# Side-chain substitutions in a minibinder against Nudix hydrolase DR_1025

The starting design was a 79-residue helical minibinder that laid its first helix across Nudix hydrolase DR_1025 from Deinococcus radiodurans.

Target sequence: MEHDERTHVPVELRAAGVVLLNERGDILLVQEKGIPGHPEKAGLWHIPSGAVEDGENPQDAAVREACEETGLRVRPVKFLGAYLGRFPDGVLILRHVWLAEPEPGQTLAPAFTDEIAEASFVSREDFAQLYAAGQIRMYQTKLFYADALREKGFPALPV

Starting binder: NNLTDEELEQEILYYIHKINTAKANKEDPEQKKEYESLIKRFKEFVKTLSPEQKKLAEEVLKEFSPLFDVDKLLEILNQ

Predicted complex (target, then binder):
């Protein structure tokens, strides 16, 4: 049984990811693989994230997952928070989120995996359109993106 | 507001963890400011809820009360 370092609540699984903003306030998202030949069924978008491995602290996991999924080395700036998720079988997962910045001089190089189709920086306006279209996997991504924009002094998401 | 039940539950879970984190780290002045900001934000959020949404929010808070301290959030919700 894992424990949340901050609240000491026991949880069964831990994950970590980043809200990574560029200088314009665009958010880095990755897309799940869609069905080949059916672009209208392209997968959902989410922040770079993945499971915290045994013995790994969640901040290091967030940095590792960002690099694995997008090719970017990132610098965590601030812990934005975490949120509980529950799988259908009742298993609890705690998903940690850091505000991060890319190290300079890099280009996106998404790793092709069985799960990741694409990575892209998405503007505030395009994010709002994707969310309204049901293409953002988690509502909490919207909440933490809003937190990141406030922290960095960018304009709020469009309504 | 126009949140679905799932979105509402997810927003309540967001507040639960952030509030408990700020309380657990109260010695840090930045976490104290964060706590005060979160409380203000939650009060404003509750003003947007329908009676049905307040009932669901209360159910979610009570579900997690054994694991987290939800007393302040329940207090605000029932004002």
């Amino acid at each position: 049984m894992e424990h949340d370092e901050r609240t000491h609540v026991p949880v069964e699984l831990r994950a970590a990811g980043v809200v990574l903003l560029n200088e314009r306030g665009d958010i880095l998202l990755v897309q799940e693989k869609g069905i080949p030949g059916h672009p209208e069924k392209a997968g959902l978008w989410h922040i770079p994230s993945g499971a915290v491995e045994d013995g790994e602290n969640p901040q290091d996991a967030a940095v590792r997952e960002a690099c694995e999924e997008t090719g970017l080395r990132v610098r965590p700036v601030k812990f934005l928070g975490a949120y509980l998720g529950r799988f259908p079988d009742g298993v609890l997962i705690l998903r940690h989120v850091w505000l991060a910045e890319p190290e300079p001089g890099q280009t996106l190089a998404p790793a092709f995996t069985d799960e990741i189709a694409e990575a892209s920086f998405v503007s505030r306006e395009d994010f709002a359109q994707l969310y309204a279209a049901g293409q953002i996997r988690m509502y909490q991504t919207k909440l933490f993106y809003a937190d990141a924009l406030r922290e960095k002094g960018f304009p709020a998401l469009p309504v | 507001n126009n949140l679905t039940d799932e979105e509402l539950e997810q927003e309540i879970l967001y507040y639960i963890h952030k509030i408990n984190t700020a309380k657990a780290n109260k010695e840090d002045p930045e976490q104290k400011k964060e706590y005060e900001s979160l409380i203000k934000r939650f009060k404003e959020f509750v003003k947007t809820l329908s009676p049905e949404q307040k009932k669901l929010a209360e159910e979610v808070l009570k579900e997690f009360s054994p694991l987290f301290d939800v007393d302040k959030l329940l207090e605000i919700l029932n004002q």

Binder helix 1 ran from target Tyr131 and Tyr139, past Leu143 and Asp147, to the strand bearing Ala82 and the loop around Arg6. From helices 2 and 3, binder Arg41 and Glu63 formed salt bridges with target Asp147 and Arg86, respectively. All structures and binding changes were computed, and none was confirmed by measurement.

## 1. Glu7Phe, Tyr14Trp, His17Leu and Lys18Phe

The original helix 1 residues hydrogen-bonded to target Tyr131, Asp147, Asp4 and the Leu80 backbone, respectively. Our calculations indicated that the substitutions strongly disfavored complex formation, and the starting design was retained. No reliable pose emerged, perhaps because so many polar anchors were removed together.

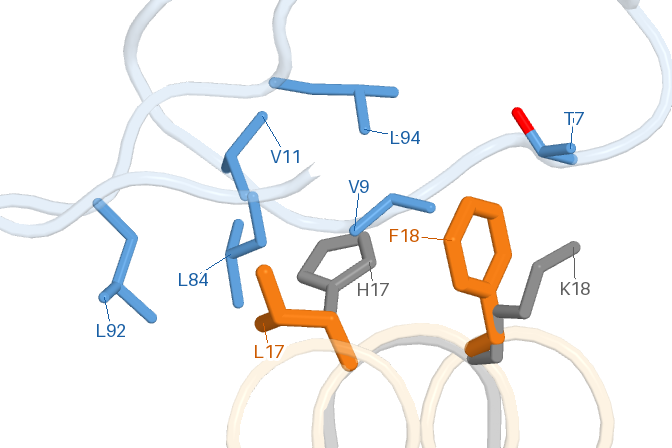
His17Leu and Lys18Phe near target Thr7, Val9 and Leu84, with the old binder overlaid on the new pose (old side chains gray, new orange, target blue). Each close-up shows one of several predicted models, with close polar atoms joined by dashes; a bond that most other predictions lack is treated as absent in the text.

## 2. His17Asn, Thr21Phe and Gln31Met

In helix 1, His17 contacted target Asp4, Thr7 and Ala82, and Thr21 rested against target Arg6; Gln31 in helix 2 had no lasting partner. With these substitutions, the binder ended up with better predicted binding and became the running best. Asn17 hydrogen-bonded to the target Ala82 backbone, Phe21 only grazed target Arg6, and Met31 remained free. A small amide suits an exposed strand backbone, although its contribution was not isolated.

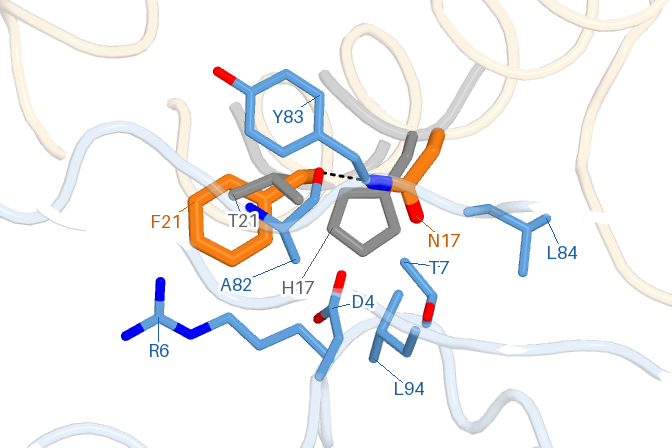
His17Asn and Thr21Phe with target Asp4, Arg6, Thr7 and Ala82.

## 3. Gln10Glu and Asn17Leu

Gln10 in helix 1 lay against target Tyr139, while Asn17 held the target Ala82 backbone. On computed assessment, the pair seemed to help binding slightly and was carried forward. Glu10 hydrogen-bonded to the target Tyr139 backbone and touched Gln140, while Leu17 covered target Ala82 and Tyr83. These contacts, with a restored bridge from binder Arg41 to target Asp147, may have outweighed the lost hydrogen bond.

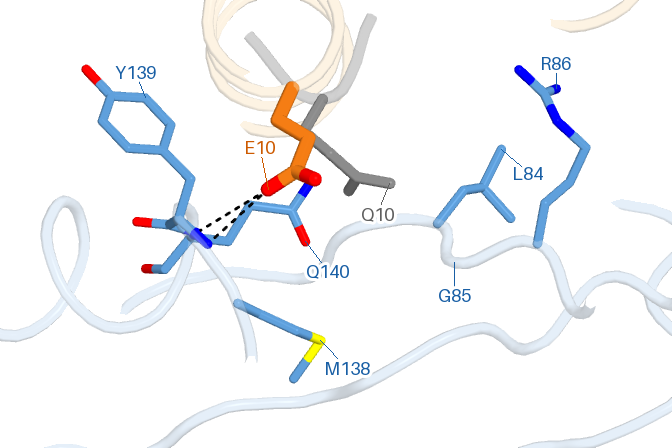
Gln10Glu with target Arg86, Tyr139 and Gln140.

## 4. Glu7Phe, Ala24His and Phe64Asp

Glu7 engaged target Tyr131 and Tyr139, Ala24 in helix 1 had no stable contact, and Phe64 in helix 3 met target Leu84. Following these substitutions, the binder was predicted to bind far less tightly, and they were discarded. The complex could not be placed confidently. Losing the Glu7 hydrogen bond and putting a charge beside a leucine were both plausible causes.

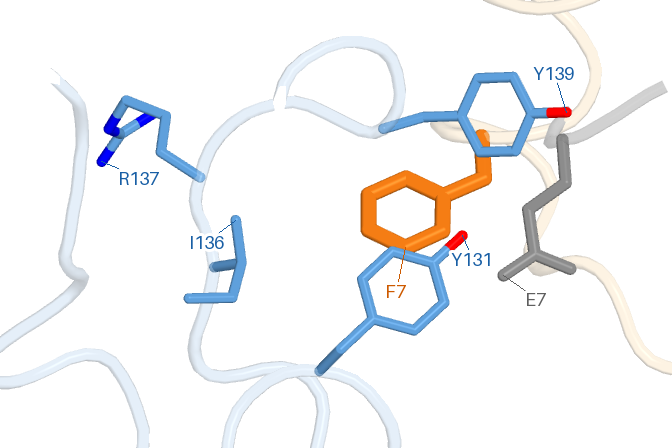
Glu7Phe with target Tyr131 and Tyr139.

## 5. Glu10Tyr, Glu11Phe, Leu13Met and Glu27Tyr

In helix 1, Glu10 and Glu11 hydrogen-bonded to target Tyr139, and Leu13 brushed target Leu84 and Gln140; the binder's loop residue Glu27 had no steady partner. Our calculations indicated that this set strongly disfavored association, so it was dropped. No dependable pose was obtained. Two adjacent aromatic rings may have crowded target Tyr139 while removing its polar partners.

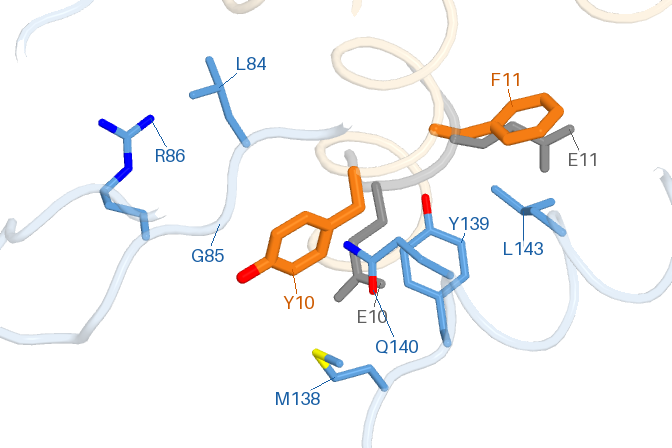
Glu10Tyr and Glu11Phe with target Tyr139, Gln140 and Leu143.

## 6. Phe21Val, Lys33Glu and Arg41Met

Phe21 lay against target Arg6 and Phe79; in helix 2, Lys33 was unengaged and Arg41 paired with target Asp147. This variant ended up binding far worse in the model and was rejected. The pose shifted, Val21 met target Thr7, and Met41 left the interface. Loss of the salt bridge probably contributed.

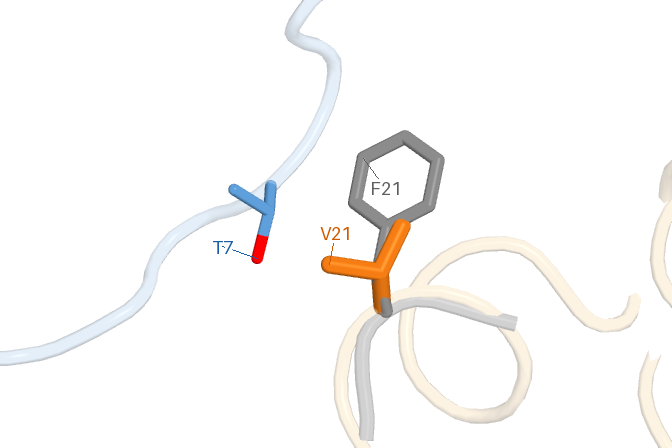
Phe21Val with target Thr7, the old binder overlaid on the new pose.

## 7. Glu11His, Leu17Val and Phe21Thr

Glu11 contacted target Tyr139 and Leu143, Leu17 target Ala82 and Tyr83, and Phe21 target Arg6 and Phe79. The substitutions seemed binding-neutral in the prediction, leaving the running best unchanged. His11 preserved both the hydrogen bond and the packing, Val17 still reached target Ala82, and Thr21 kept the same partners. This conservation probably explained the tolerance.

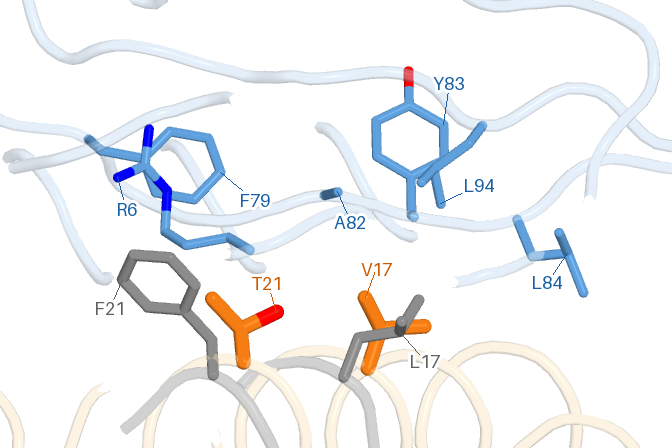
Leu17Val and Phe21Thr with target Arg6, Phe79, Ala82 and Tyr83.

## 8. Glu63Arg, Phe64Met and Leu67Ser

These helix 3 positions contacted target Arg86, Leu84 and Pro10, respectively. Following their substitution, the binder was expected to bind less tightly and was set aside. Arg63 lost the salt bridge, while Met64 and Ser67 made only glancing contacts. An unsuitable charge for target Arg86 and thinner hydrophobic packing were the likely costs.

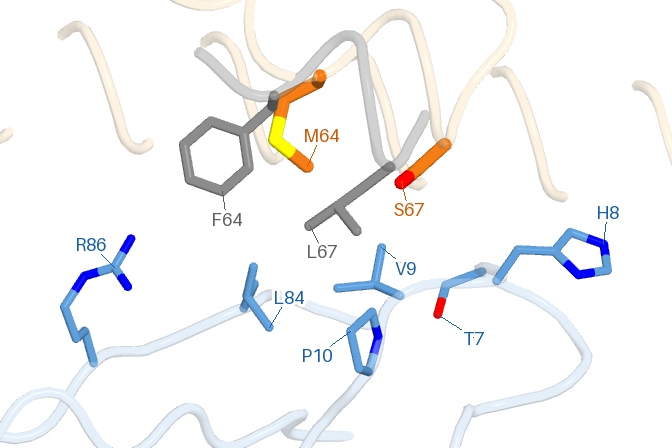
Leu67Ser and Phe64Met with target Val9, Pro10, Leu84 and Arg86.

## 9. Leu3Ile, Glu11Val and Leu13Met

Leu3, in the binder's opening loop, leaned on target Tyr139, to which Glu11 hydrogen-bonded; Leu13 skimmed target Leu84 and Gln140. Our calculations indicated that the changes strongly disfavored complex formation, and none was kept. Ile3 and Met13 made no steady contact, while Val11 touched target Tyr139 without a hydrogen bond. A looser hold on this tyrosine may have outweighed new contacts with the target's Arg6 loop.

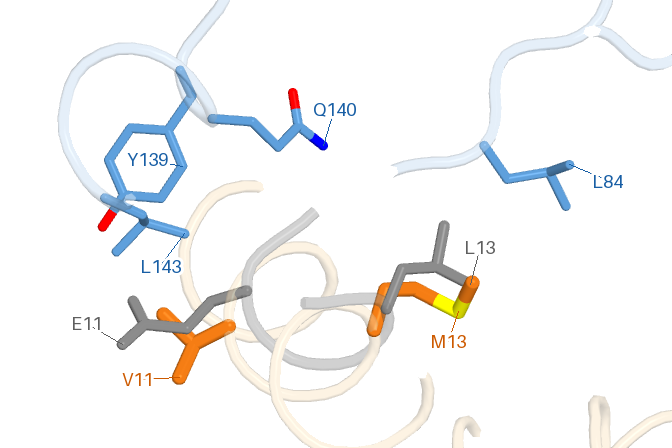
Glu11Val and Leu13Met with target Leu84, Tyr139, Gln140 and Leu143.

## 10. Glu10Gln, Glu11His, Leu17Asn and Asn20Asp

Both glutamates hydrogen-bonded to target Tyr139, Leu17 covered target Ala82 and Tyr83, and Asn20 in helix 1 lacked a partner. With this combination, predicted binding ended up slightly better, giving a new running best. Asp20 formed a salt bridge with target Arg6 and His11 retained its hydrogen bond, whereas Gln10 kept only packing and Asn17 made light contact. The new charge pair was a plausible source of the gain, but was not tested alone.

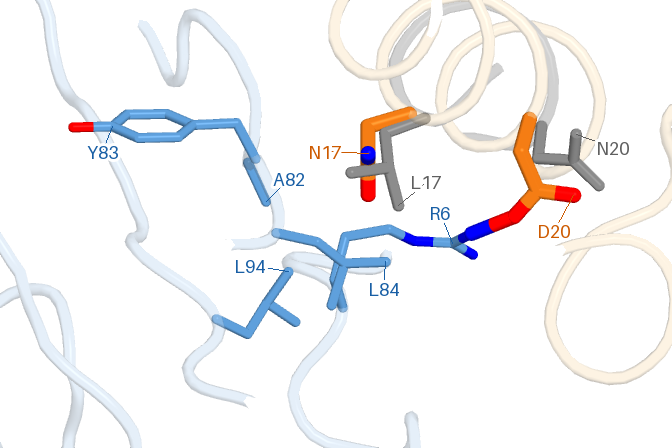
Leu17Asn and Asn20Asp with target Arg6, Ala82 and Tyr83.

## 11. Gln10Met and Phe21Asn

Gln10 rested on target Tyr139, and Phe21 on target Asp4 and Arg6. By computation, the pair appeared neutral for binding and was not adopted. Met10 reached target Arg86 and Gln140, and Asn21 scarcely met target Arg6. The new packing and a hydrogen bond from binder Tyr14 to target Arg150 may have offset salt bridges lost by binder Asp20, Glu30 and Arg41.

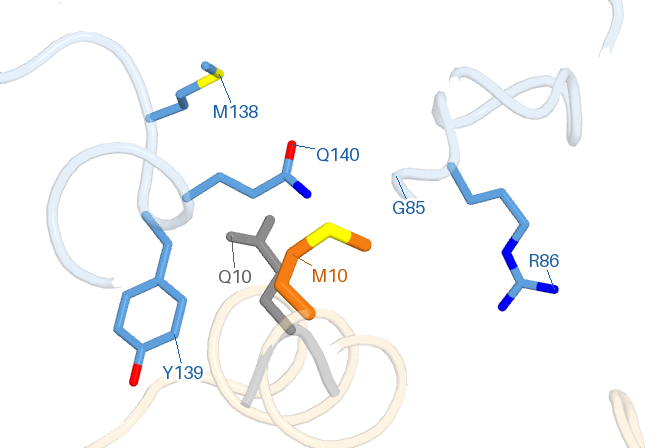
Gln10Met with target Arg86, Tyr139 and Gln140.

## 12. Phe21Arg, Asn25Lys and Arg41Asn

Phe21 contacted target Asp4 and Arg6, Asn25 in helix 1 was unengaged, and Arg41 bridged to target Asp147 beside Arg150. Following these substitutions, modelled binding was weaker, and the running best stood. Arg21 paired with target Glu5, but Lys25 and Asn41 had no stable partners. The new pair apparently could not compensate for lost bridges to target Asp147, Arg6 and Lys78.

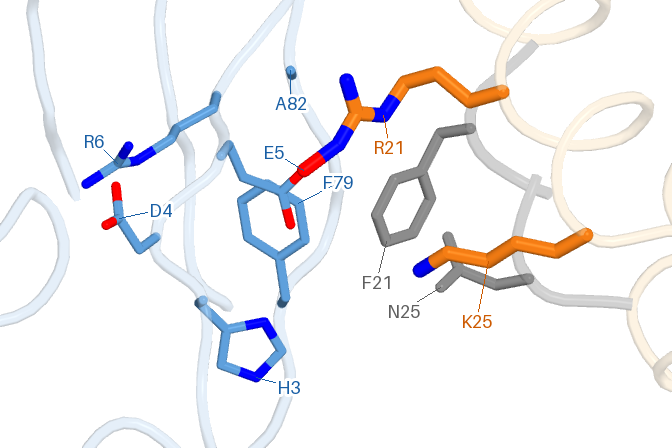
Phe21Arg and Asn25Lys with target Asp4, Glu5, Arg6 and Ala82.

## 13. Leu3Phe, Lys18Tyr, Asn25Glu and Phe64Tyr

Leu3 touched target Tyr139, Lys18 linked the target Leu80 backbone and Asp147, Asn25 was free, and Phe64 lay against target Arg86. Our calculations indicated that the set strongly disfavored association, and it was discarded. No trustworthy pose resulted. Tyrosine cannot reproduce the lysine's salt bridge, which offered one possible explanation.

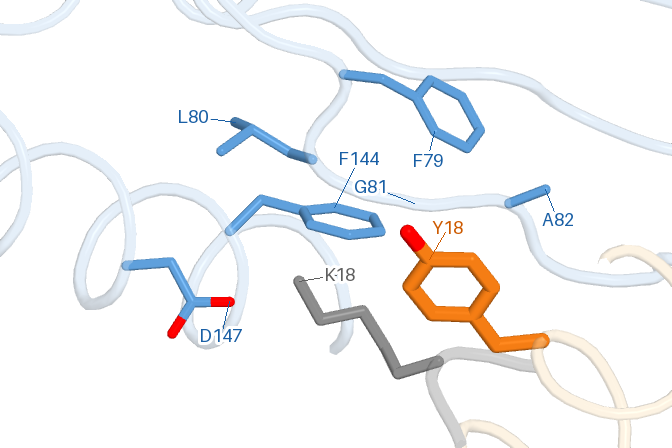
Lys18Tyr with target Leu80, Phe144 and Asp147.

## 14. Glu7Ile, Gln10Trp, Tyr14Gly and Phe21Arg

Along helix 1, these positions engaged target Tyr131, Tyr139, Asp147 and Arg6, respectively. The substituted binder ended up with far worse predicted binding and was not retained. It adopted a different pose, with Ile7 and Trp10 disengaged, Gly14 grazing target Tyr139, and Arg21 paired with target Asp147. Glycine removed the tyrosine's ring and hydroxyl and may also have destabilized the helix.

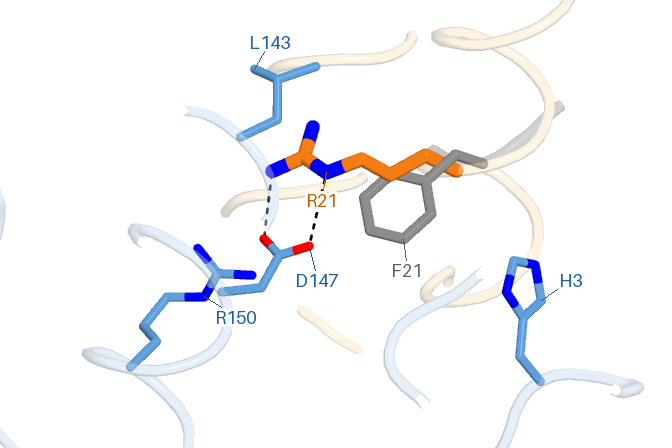
Phe21Arg with target Leu143, Asp147 and Arg150, the old binder overlaid on the new pose.

## The final design and the target's preferences

The best design came from trial 10 and was predicted to bind far better than the start, with a confidently modelled interface. It carried Glu11His, His17Asn, Asn20Asp, Thr21Phe and Gln31Met.

Final binder: NNLTDEELEQHILYYINKIDFAKANKEDPEMKKEYESLIKRFKEFVKTLSPEQKKLAEEVLKEFSPLFDVDKLLEILNQ

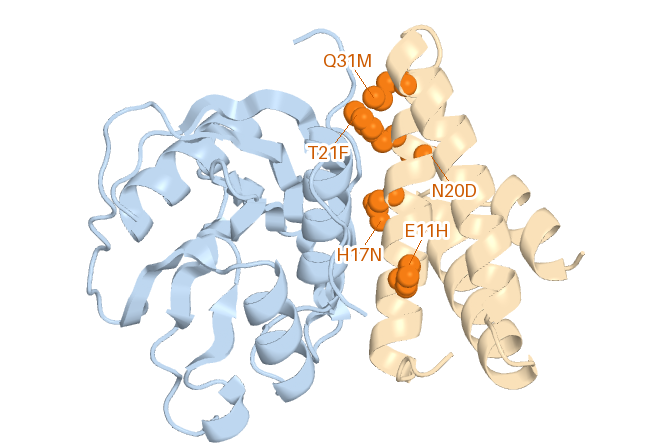
The final complex, with the target pale blue, the binder pale orange and side chains differing from the start as orange spheres.

Because substitutions were always combined, preferences at single positions remained inferences. The predictions favored a binder that surrounded target Tyr139 with Leu3, Glu7 and a hydrogen-bonding glutamate or histidine at position 11. They also favored meeting target Asp147 with the hydroxyl of Tyr14 and the positive charges of Lys18 and Arg41. Acidic binder residues at positions 20, 30 and 63 complemented target Arg6, Lys78 and Arg86, while Phe64, Leu67 and Phe68 supplied hydrophobic packing.

Binder positions 10, 17 and 21 accepted both polar and nonpolar side chains. The predictions disfavored combinations that placed hydrophobic residues at positions 7 or 11, aromatic rings at 10 or 18, or arginine at 21 or 63, as well as those that replaced Leu3, Tyr14, Arg41 or Phe64.